# Fitting a helical minibinder to RimM

This site on the ribosome maturation factor RimM from Balneolaceae posed a mixed chemical problem. Hydrophobic side chains on its strands lay among acidic residues and beside a partly polar loop. A binder had to cover the greasy surface without burying polar groups that lacked partners.

Target sequence: MSNIVNNRFIEIGRFGRPRGLDGNIRFQPNENFIDGLFDQIDLFYMKNERSDLIPARIESYRVEKKRNQQTFFVKFDLIADRDDAQAAMNKALFAVNEELNQIKQEKDDSDSVDVTGYSIISDDTEIGLVLDVFENPAHPILEIKYQTGSLLIPFVDEYIDRVDHNSSTIHCKNLDQLIEEG

Starting minibinder: QFPFFNARQREKFLMLKRLYKFLSKKLLKKKGLDPSFADEVFDSFPPEGPAEESFRALDEFYADLVEALSQ

A model of the two together, with the target as the first chain:
Amino acid sequence: MSNIVNNRFIEIGRFGRPRGLDGNIRFQPNENFIDGLFDQIDLFYMKNERSDLIPARIESYRVEKKRNQQTFFVKFDLIADRDDAQAAMNKALFAVNEELNQIKQEKDDSDSVDVTGYSIISDDTEIGLVLDVFENPAHPILEIKYQTGSLLIPFVDEYIDRVDHNSSTIHCKNLDQLIEEG
Amino acid sequence: QFPFFNARQREKFLMLKRLYKFLSKKLLKKKGLDPSFADEVFDSFPPEGPAEESFRALDEFYADLVEALSQ
Repeated sequence: MSNIVNNRFIEIGRFGRPRGLDGNIRFQPNENFIDGLFDQIDLFYMKNERSDLIPARIESYRVEKKRNQQTFFVKFDLIADRDDAQAAMNKALFAVNEELNQIKQEKDDSDSVDVTGYSIISDDTEIGLVLDVFENPAHPILEIKYQTGSLLIPFVDEYIDRVDHNSSTIHCKNLDQLIEEG
Repeated sequence: QFPFFNARQREKFLMLKRLYKFLSKKLLKKKGLDPSFADEVFDSFPPEGPAEESFRALDEFYADLVEALSQ
């Protein structure tokens, strides 16, 4: 068995134009970038002239909002001044893929929205409200107010068409199976 | 049979057992297996000890069954 540690690196964005004289530089994230990444990981990688990945530690960053835009400005230890920033322009920044996957998994786990109080729609008709949301290791379960009692709905594609957070509604399907069980 | 449950906890536990049994039967049928296995295992699933531990045991048993049937 190969025991070569495959620290597979993935591009998370590219540097843009220098900002100022101290090595601050614009950074354009790509689709692999995770919101809040620079708050959780400070060690990244850049390619040197031989295309070897060398460690680059982020020292600070800020996001500037102008009108409807966000622009990242970053300061890395390896980019000490404007000349270094000019040389880094259009070059890629890499992260360890395993670390990104771990953060993505933790974010998915924490991004479940509490839908308590949402209306349940079936066949274009509101039939109840979410009373509680609880989970098991396989999937979440909605407890809803239904008629004079409660109904449990597994939060899976077989029963959930979509969640609309703007209107606080959950559109369900196939609920007759759950109502008529027994 | 439910010495450490209040009435709400007991109702919820029984509702979950019925739901998990129903869902397990569907999965067993999809796999060409006898759905009455779900009756045997869930109908006899006891609440043992405090409510929180009993719910966890039920939830974990169901999730293990789902995992086993997904492979």

All structures and binding outcomes here were computed, not measured.

The binder had 71 residues, so any higher residue number below belongs to the target. Binder helix 1 lay across the strands, and helix 3 ran beside the target loop from Asn136 to His139. Each step mutated the template, meaning the best design up to that point.

## 1. Position 63

With alanine 63 to threonine in helix 3, the predicted interface was likely worse than the template's. Both residues rested on target Pro137, while binder Tyr62 traded packing on Asn136 for Ala138. The branched side chain may have nudged the helix along the loop. Alanine stayed.

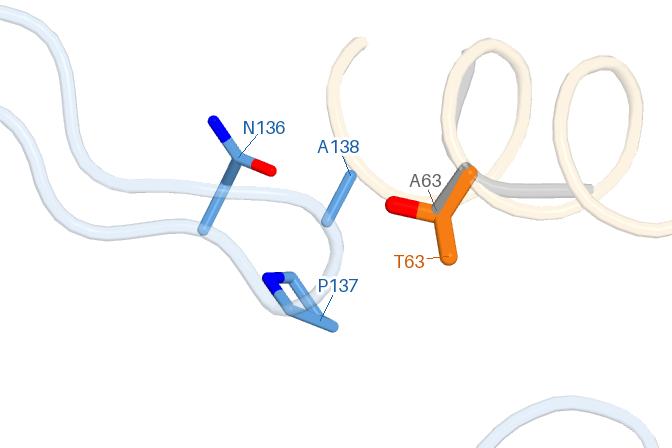
Alanine 63 (gray) to threonine (orange) by target Asn136, Pro137 and Ala138 (blue), with the old binder overlaid on the new pose. Dashes in these pictures mark polar contacts in a single prediction; the discussion ignores those that don't recur across predictions.

## 2. Positions 19, 23 and 59

With leucine 19 to phenylalanine, leucine 23 to methionine and aspartate 59 to glutamate, predicted binding fell sharply. No reliable pose emerged, and the template stood. Both helix 1 leucines had met target Pro154, and Leu19 also covered Ile141 and Leu152. A ring may have crowded that patch, though none of the three mutations was isolated.

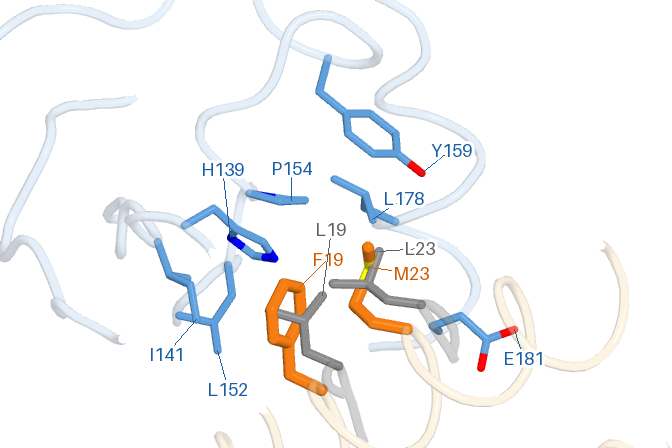
Leucine 19 to phenylalanine and leucine 23 to methionine near target Ile141, Leu152 and Pro154.

## 3. Positions 23, 59 and 62

Leucine 23 to proline, aspartate 59 to lysine and tyrosine 62 to methionine were modelled as probably far looser than the template, and were dropped. The binder could not be placed with confidence. Proline lacks a backbone NH and could have disrupted helix 1, while methionine could hardly replace Tyr62's hydrogen bond to target His139.

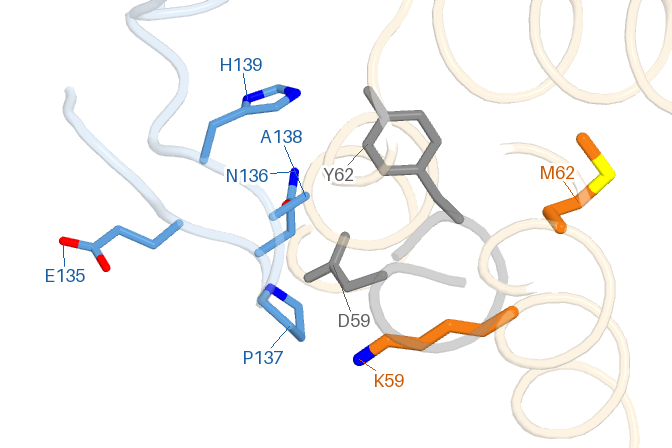
Tyrosine 62 to methionine and aspartate 59 to lysine, overlaid on the earlier pose by target Asn136 and His139.

## 4. Positions 8, 22 and 26

For arginine 8 to lysine, phenylalanine 22 to valine and lysine 26 to tryptophan, the computed verdict was much worse binding. The pose was uncertain, and nothing was kept. In the template, Arg8 and Lys26 formed salt bridges with target Glu143 and Glu158 respectively, and Phe22 lay against Gln177, Leu178 and Glu181. Helix 1 plausibly lost charge pairing and packing together.

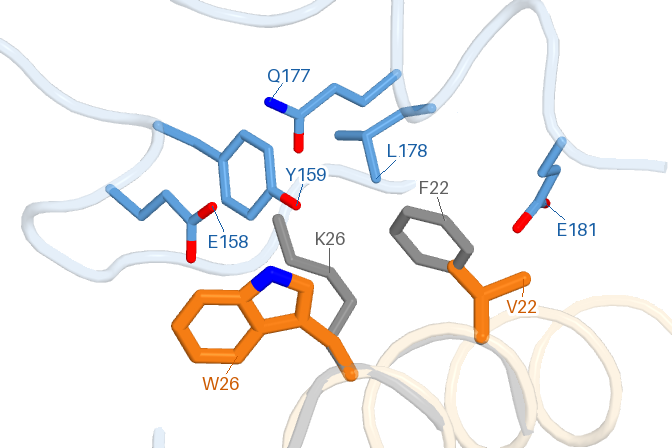
Lysine 26 to tryptophan and phenylalanine 22 to valine, overlaid on the earlier pose near target Glu158, Leu178 and Glu181.

## 5. Position 17

With lysine 17 to arginine, the predicted interface was likely better, and this became the template. Neither side chain at this helix 1 position made steady target contact. Elsewhere, binder Asp59 swapped packing on target Asn136 for a backbone hydrogen bond, and Tyr62 shifted from Asn136 to Ala138. These indirect changes did not clearly explain the gain.

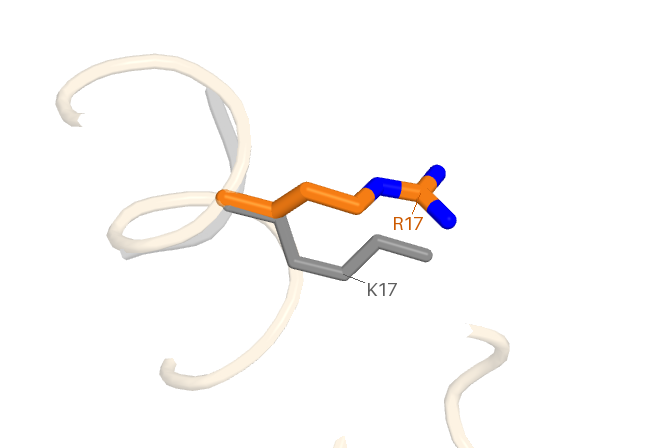
Lysine 17 to arginine, with no target residue near enough to draw.

## 6. Positions 4, 12 and 59

After phenylalanine 4 to tyrosine, lysine 12 to arginine and aspartate 59 to glutamine, predicted binding stayed about level. Arg12 kept lysine's packing on target Phe134 and added salt bridges to Asp132 and Glu143. Gln59 added hydrogen bonds to Asn136 and the Glu135 backbone, while loop position 4 remained without steady contact. The cost of stripping water from polar groups may have offset the new bonds. The template was unchanged.

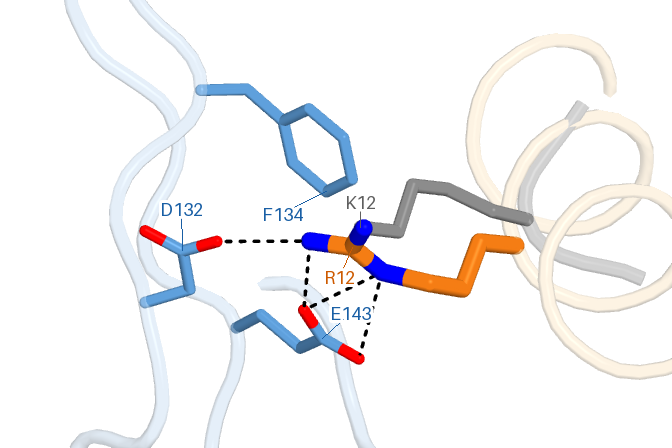
Lysine 12 to arginine beside target Asp132, Phe134 and Glu143.

## 7. Positions 19, 62 and 63

Leucine 19 to valine, tyrosine 62 to glutamine and alanine 63 to histidine were predicted to be probably much looser than the template. They gave no trustworthy pose and were discarded. Valine may have fallen short of the strand patch that Leu19 covered, but helix 3 also lost its ring at target His139 and gained bulk beside Pro137.

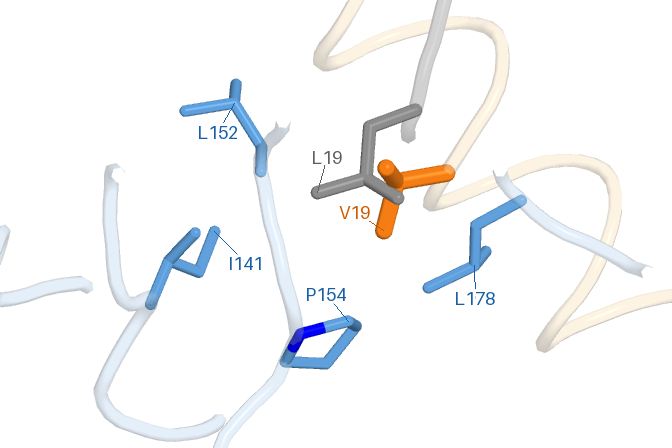
Leucine 19 to valine near target Ile141, Leu152 and Pro154.

## 8. Positions 12, 18 and 62

For lysine 12 to isoleucine, arginine 18 to histidine and tyrosine 62 to lysine, the verdict was a large predicted loss, so the template stayed. No dependable pose was found. Arg18 had only grazed target Glu181 and Gly182. The likelier causes were therefore removing Tyr62 from the target loop or Lys12 from its acidic surroundings at Phe134.

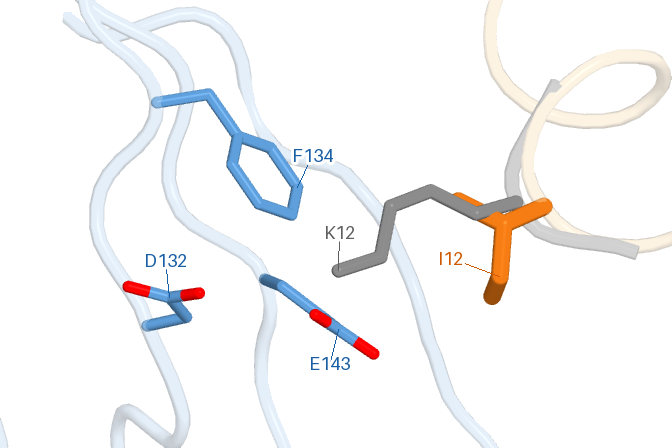
Lysine 12 to isoleucine, overlaid on the earlier pose beside target Asp132, Phe134 and Glu143.

## 9. Positions 20, 36 and 60

With tyrosine 20 to phenylalanine, serine 36 to alanine and glutamate 60 to asparagine, the modelled interface was likely equal to the template's. Phe20 still met target Ile141 but lost the hydrogen bond to Asn136, which gained one from binder Asp59. Ala36 in helix 2 made no lasting contact, and Asn60 just brushed Pro137. The tyrosine hydroxyl looked dispensable, but the set was not adopted.

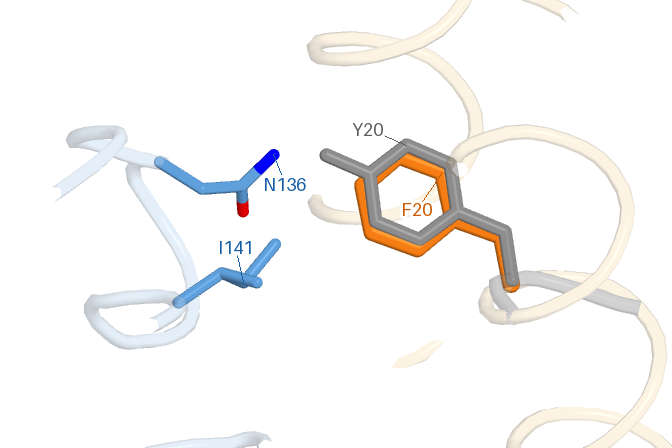
Tyrosine 20 to phenylalanine beside target Asn136 and Ile141.

## 10. Positions 16, 22 and 59

With leucine 16 to alanine, phenylalanine 22 to leucine and aspartate 59 to glutamate, expected binding dropped steeply. Ala16 lost target Phe134 and hardly reached Leu152, while Leu22 kept only Leu178. Glu59 leaned on Asn136 without the backbone hydrogen bond. Thinner hydrophobic cover from helix 1 seemed the likeliest cause, and the template stood.

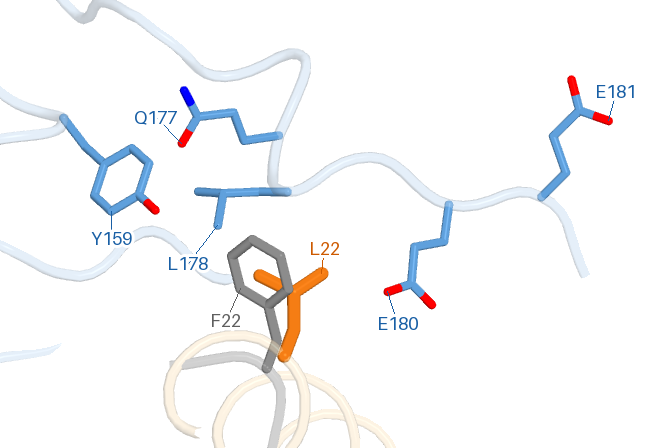
Phenylalanine 22 to leucine near target Gln177, Leu178 and Glu181.

## 11. Position 59

Aspartate 59 to glutamine alone was modelled as probably looser than the template, and was not kept. Gln59 rested against target Asn136 with none of the hydrogen bonds seen in step 6, and binder Tyr62 lost Ala138. How glutamine engaged this loop apparently depended on the rest of the binder.

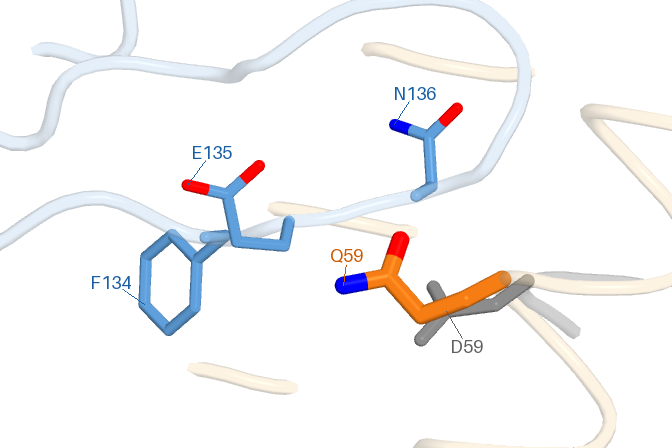
Aspartate 59 to glutamine by target Phe134, Glu135 and Asn136.

## 12. Position 20

For tyrosine 20 to leucine, the computed verdict was roughly steady binding, leaving the template in place. Leu20 only skimmed target Ile141 and could not hydrogen-bond to Asn136, which again gained a bond from binder Asp59. Together with step 9, this suggested that neither the hydroxyl nor the ring was essential.

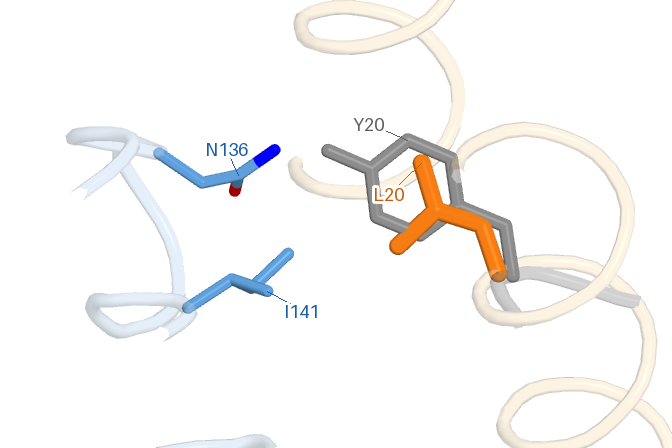
Tyrosine 20 to leucine beside target Asn136 and Ile141.

## 13. Positions 23, 26 and 63

With leucine 23 to tyrosine, lysine 26 to methionine and alanine 63 to serine, the predicted interface was likely far worse than the template's. Tyr23 left target Pro154 for Val156 and Tyr159. Met26 touched Glu158 but lost that salt bridge and the hydrogen bond to Gln177. Ser63 stayed on Pro137, though Asp59 lost its backbone bond. Binder Lys30 picked up Glu158, apparently without making up the difference, and the set was dropped.

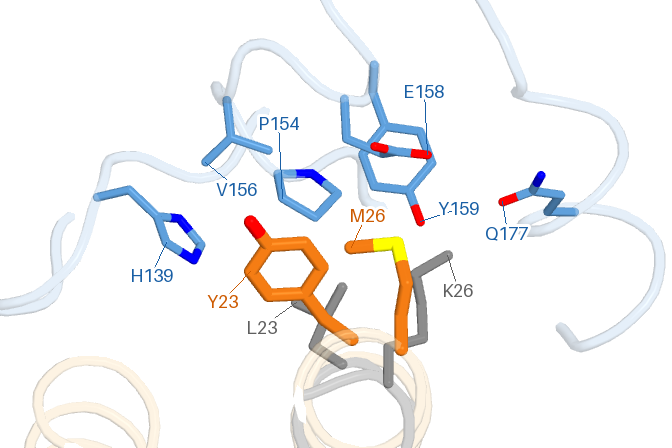
Leucine 23 to tyrosine and lysine 26 to methionine near target Pro154, Val156, Glu158 and Tyr159.

## 14. Positions 16, 23 and 63

After leucine 16 to tyrosine, leucine 23 to phenylalanine and alanine 63 to serine, predicted binding went down heavily. There was no convincing pose, and the template remained. The leucines had covered target Phe134, Leu152 and Pro154, where two rigid rings may have been too bulky. Serine's share could not be separated.

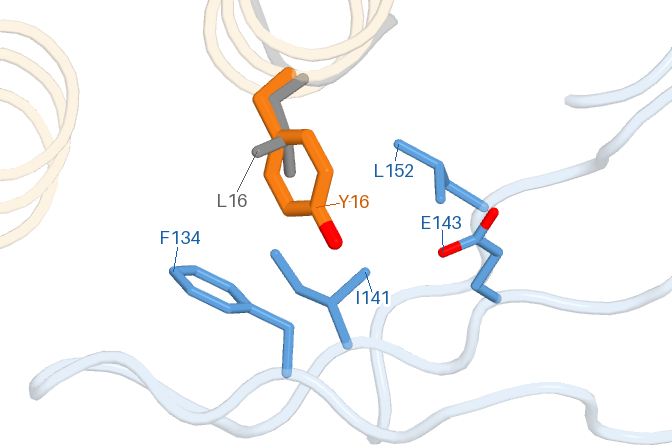
Leucine 16 to tyrosine near target Phe134, Ile141 and Leu152.

## 15. Positions 12, 59 and 61

Lysine 12 to arginine, aspartate 59 to glutamine and phenylalanine 61 to alanine were modelled as probably tighter, and all three entered the template. Arg12's broad guanidinium bridged target Asp132 and Glu143, and Gln59 hydrogen-bonded to Asn136 and the Glu135 backbone, as in step 6. Position 61 had no steady target contact before or after, but binder Phe55 now reached Phe134.

Step 6 had carried Tyr4 and Phe61 with no predicted gain. Removing the ring at 61 may thus have let helix 3 settle differently, although that mutation was never tested alone.

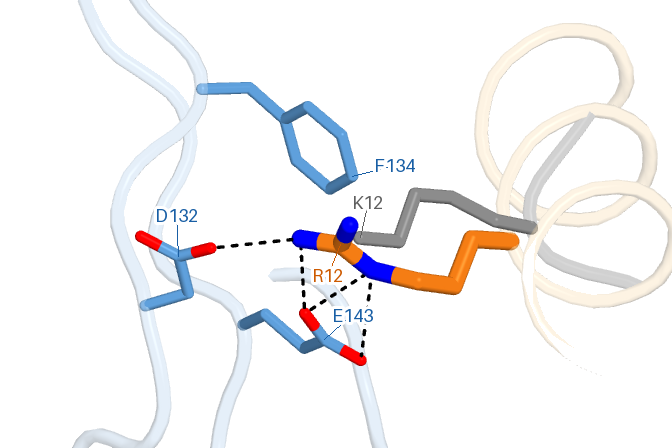
Lysine 12 to arginine with target Asp132, Phe134 and Glu143.

## 16. Positions 12, 22 and 55

For arginine 12 to tyrosine, phenylalanine 22 to leucine and phenylalanine 55 to isoleucine, the predicted verdict was much weaker binding. Tyr12 kept target Phe134 and bonded to the Glu135 backbone, but lost both salt bridges. Leu22 met Glu180 instead of Leu178 and Glu181, and Ile55 came off Phe134. The pose shifted, costing binder Met15 and Leu16 some packing even as Arg8 found Asp132. The replaced residues probably helped hold the binder in register, and they were retained.

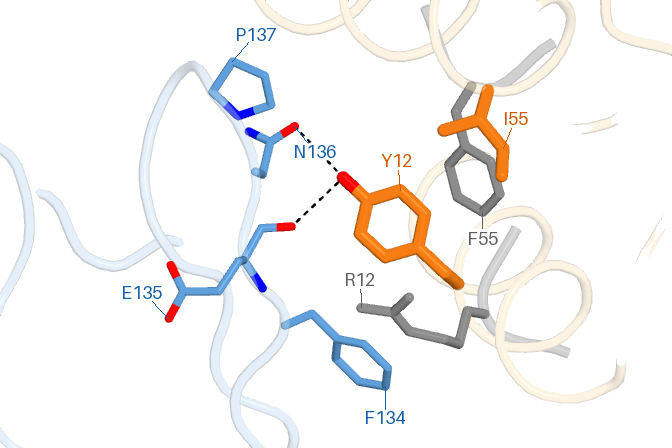
Arginine 12 to tyrosine and phenylalanine 55 to isoleucine near target Phe134 and Glu135, with the old binder overlaid on the new pose.

## 17. Positions 16, 26 and 59

With leucine 16 to valine, lysine 26 to asparagine and glutamine 59 to tyrosine, the computed interface was likely much worse, and the template held. Val16 lost target Ile141. The short, neutral Asn26 gave up Glu158, Tyr159 and Gln177, and Tyr59 merely rested on Asn136. Binder Phe55 and Val66 also lost their contacts. Removing two sets of polar anchors plausibly contributed.

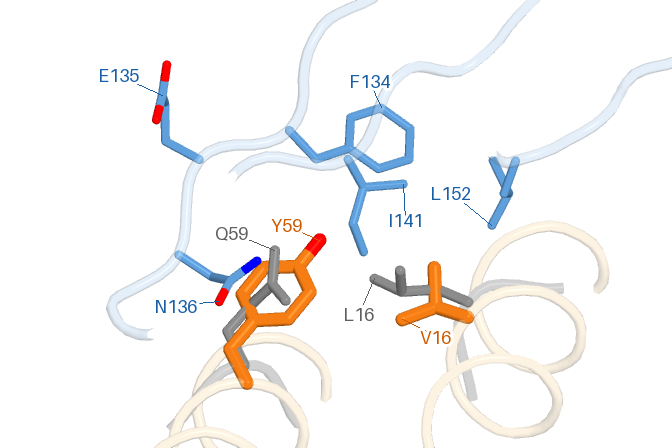
Leucine 16 to valine and glutamine 59 to tyrosine near target Phe134, Asn136, Ile141 and Leu152.

## 18. Positions 3, 4 and 20

With proline 3 to glycine, phenylalanine 4 to tyrosine and tyrosine 20 to leucine, predicted binding went up, and all three were kept. Neither loop position contacted the target steadily. Leu20, about neutral alone in step 12, again lost the Asn136 bond and scarcely reached Ile141. Binder Gln59 added packing on Asn136, while Leu16 lost Ile141. The contacts left this gain unexplained.

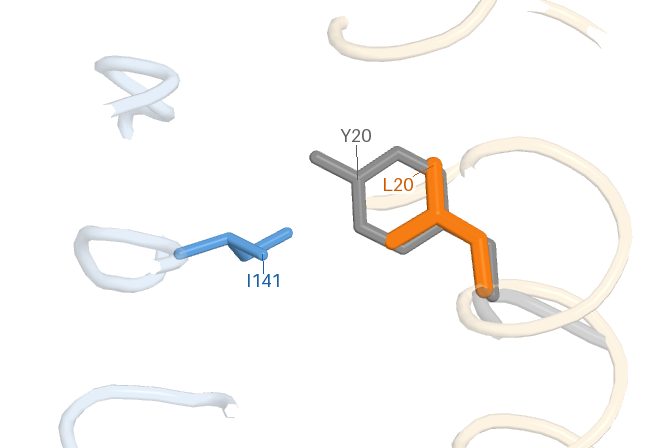
Tyrosine 20 to leucine beside target Ile141, with the old binder overlaid on the new pose.

## The resulting design and what the site favored

Step 18 gave the best design overall: QFGYFNARQRERFLMLRRLLKFLSKKLLKKKGLDPSFADEVFDSFPPEGPAEESFRALQEAYADLVEALSQ

It carried Gly3, Tyr4, Arg12, Arg17, Leu20, Gln59 and Ala61. Its interface was confidently modelled and predicted to be far better than the starting one.

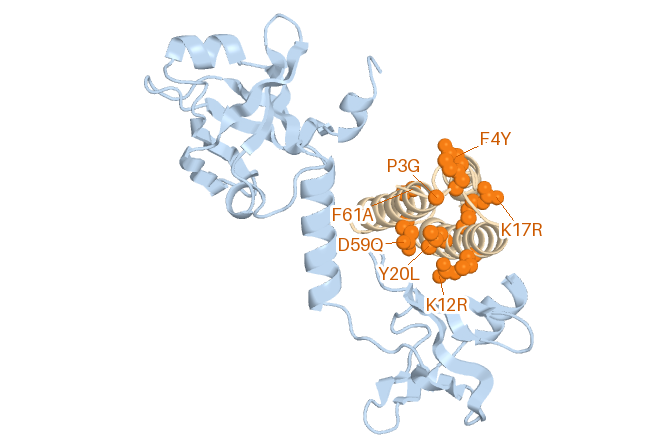
The final complex, with the target pale blue, the binder pale orange and side chains that differ from the start as orange spheres.

The predictions favored a medium-sized hydrophobic stripe on helix 1, with Met15, Leu16, Leu19 and Leu23 covering target Phe134, Ile141, Leu152 and Pro154. An aromatic Phe22 extended it onto Leu178 and Glu181. Long cations flanked the stripe, Arg12 pairing with Asp132 and Glu143, and Lys26 with Glu158.

On helix 3, they favored Phe55 against target Phe134, Tyr62 at His139, a small Ala63 at Pro137 and Val66 at Ala138. Gln59 suited Glu135 and Asn136 only alongside other mutations. Position 20 was tolerant, and residues outside the interface were worth varying.

The predictions argued against threonine at 63. They also disfavored combinations that resized the stripe's leucines, put proline in helix 1, removed the rings at 22 or 62, or neutralized 12 or 26, though the individual costs of those changes remained uncertain.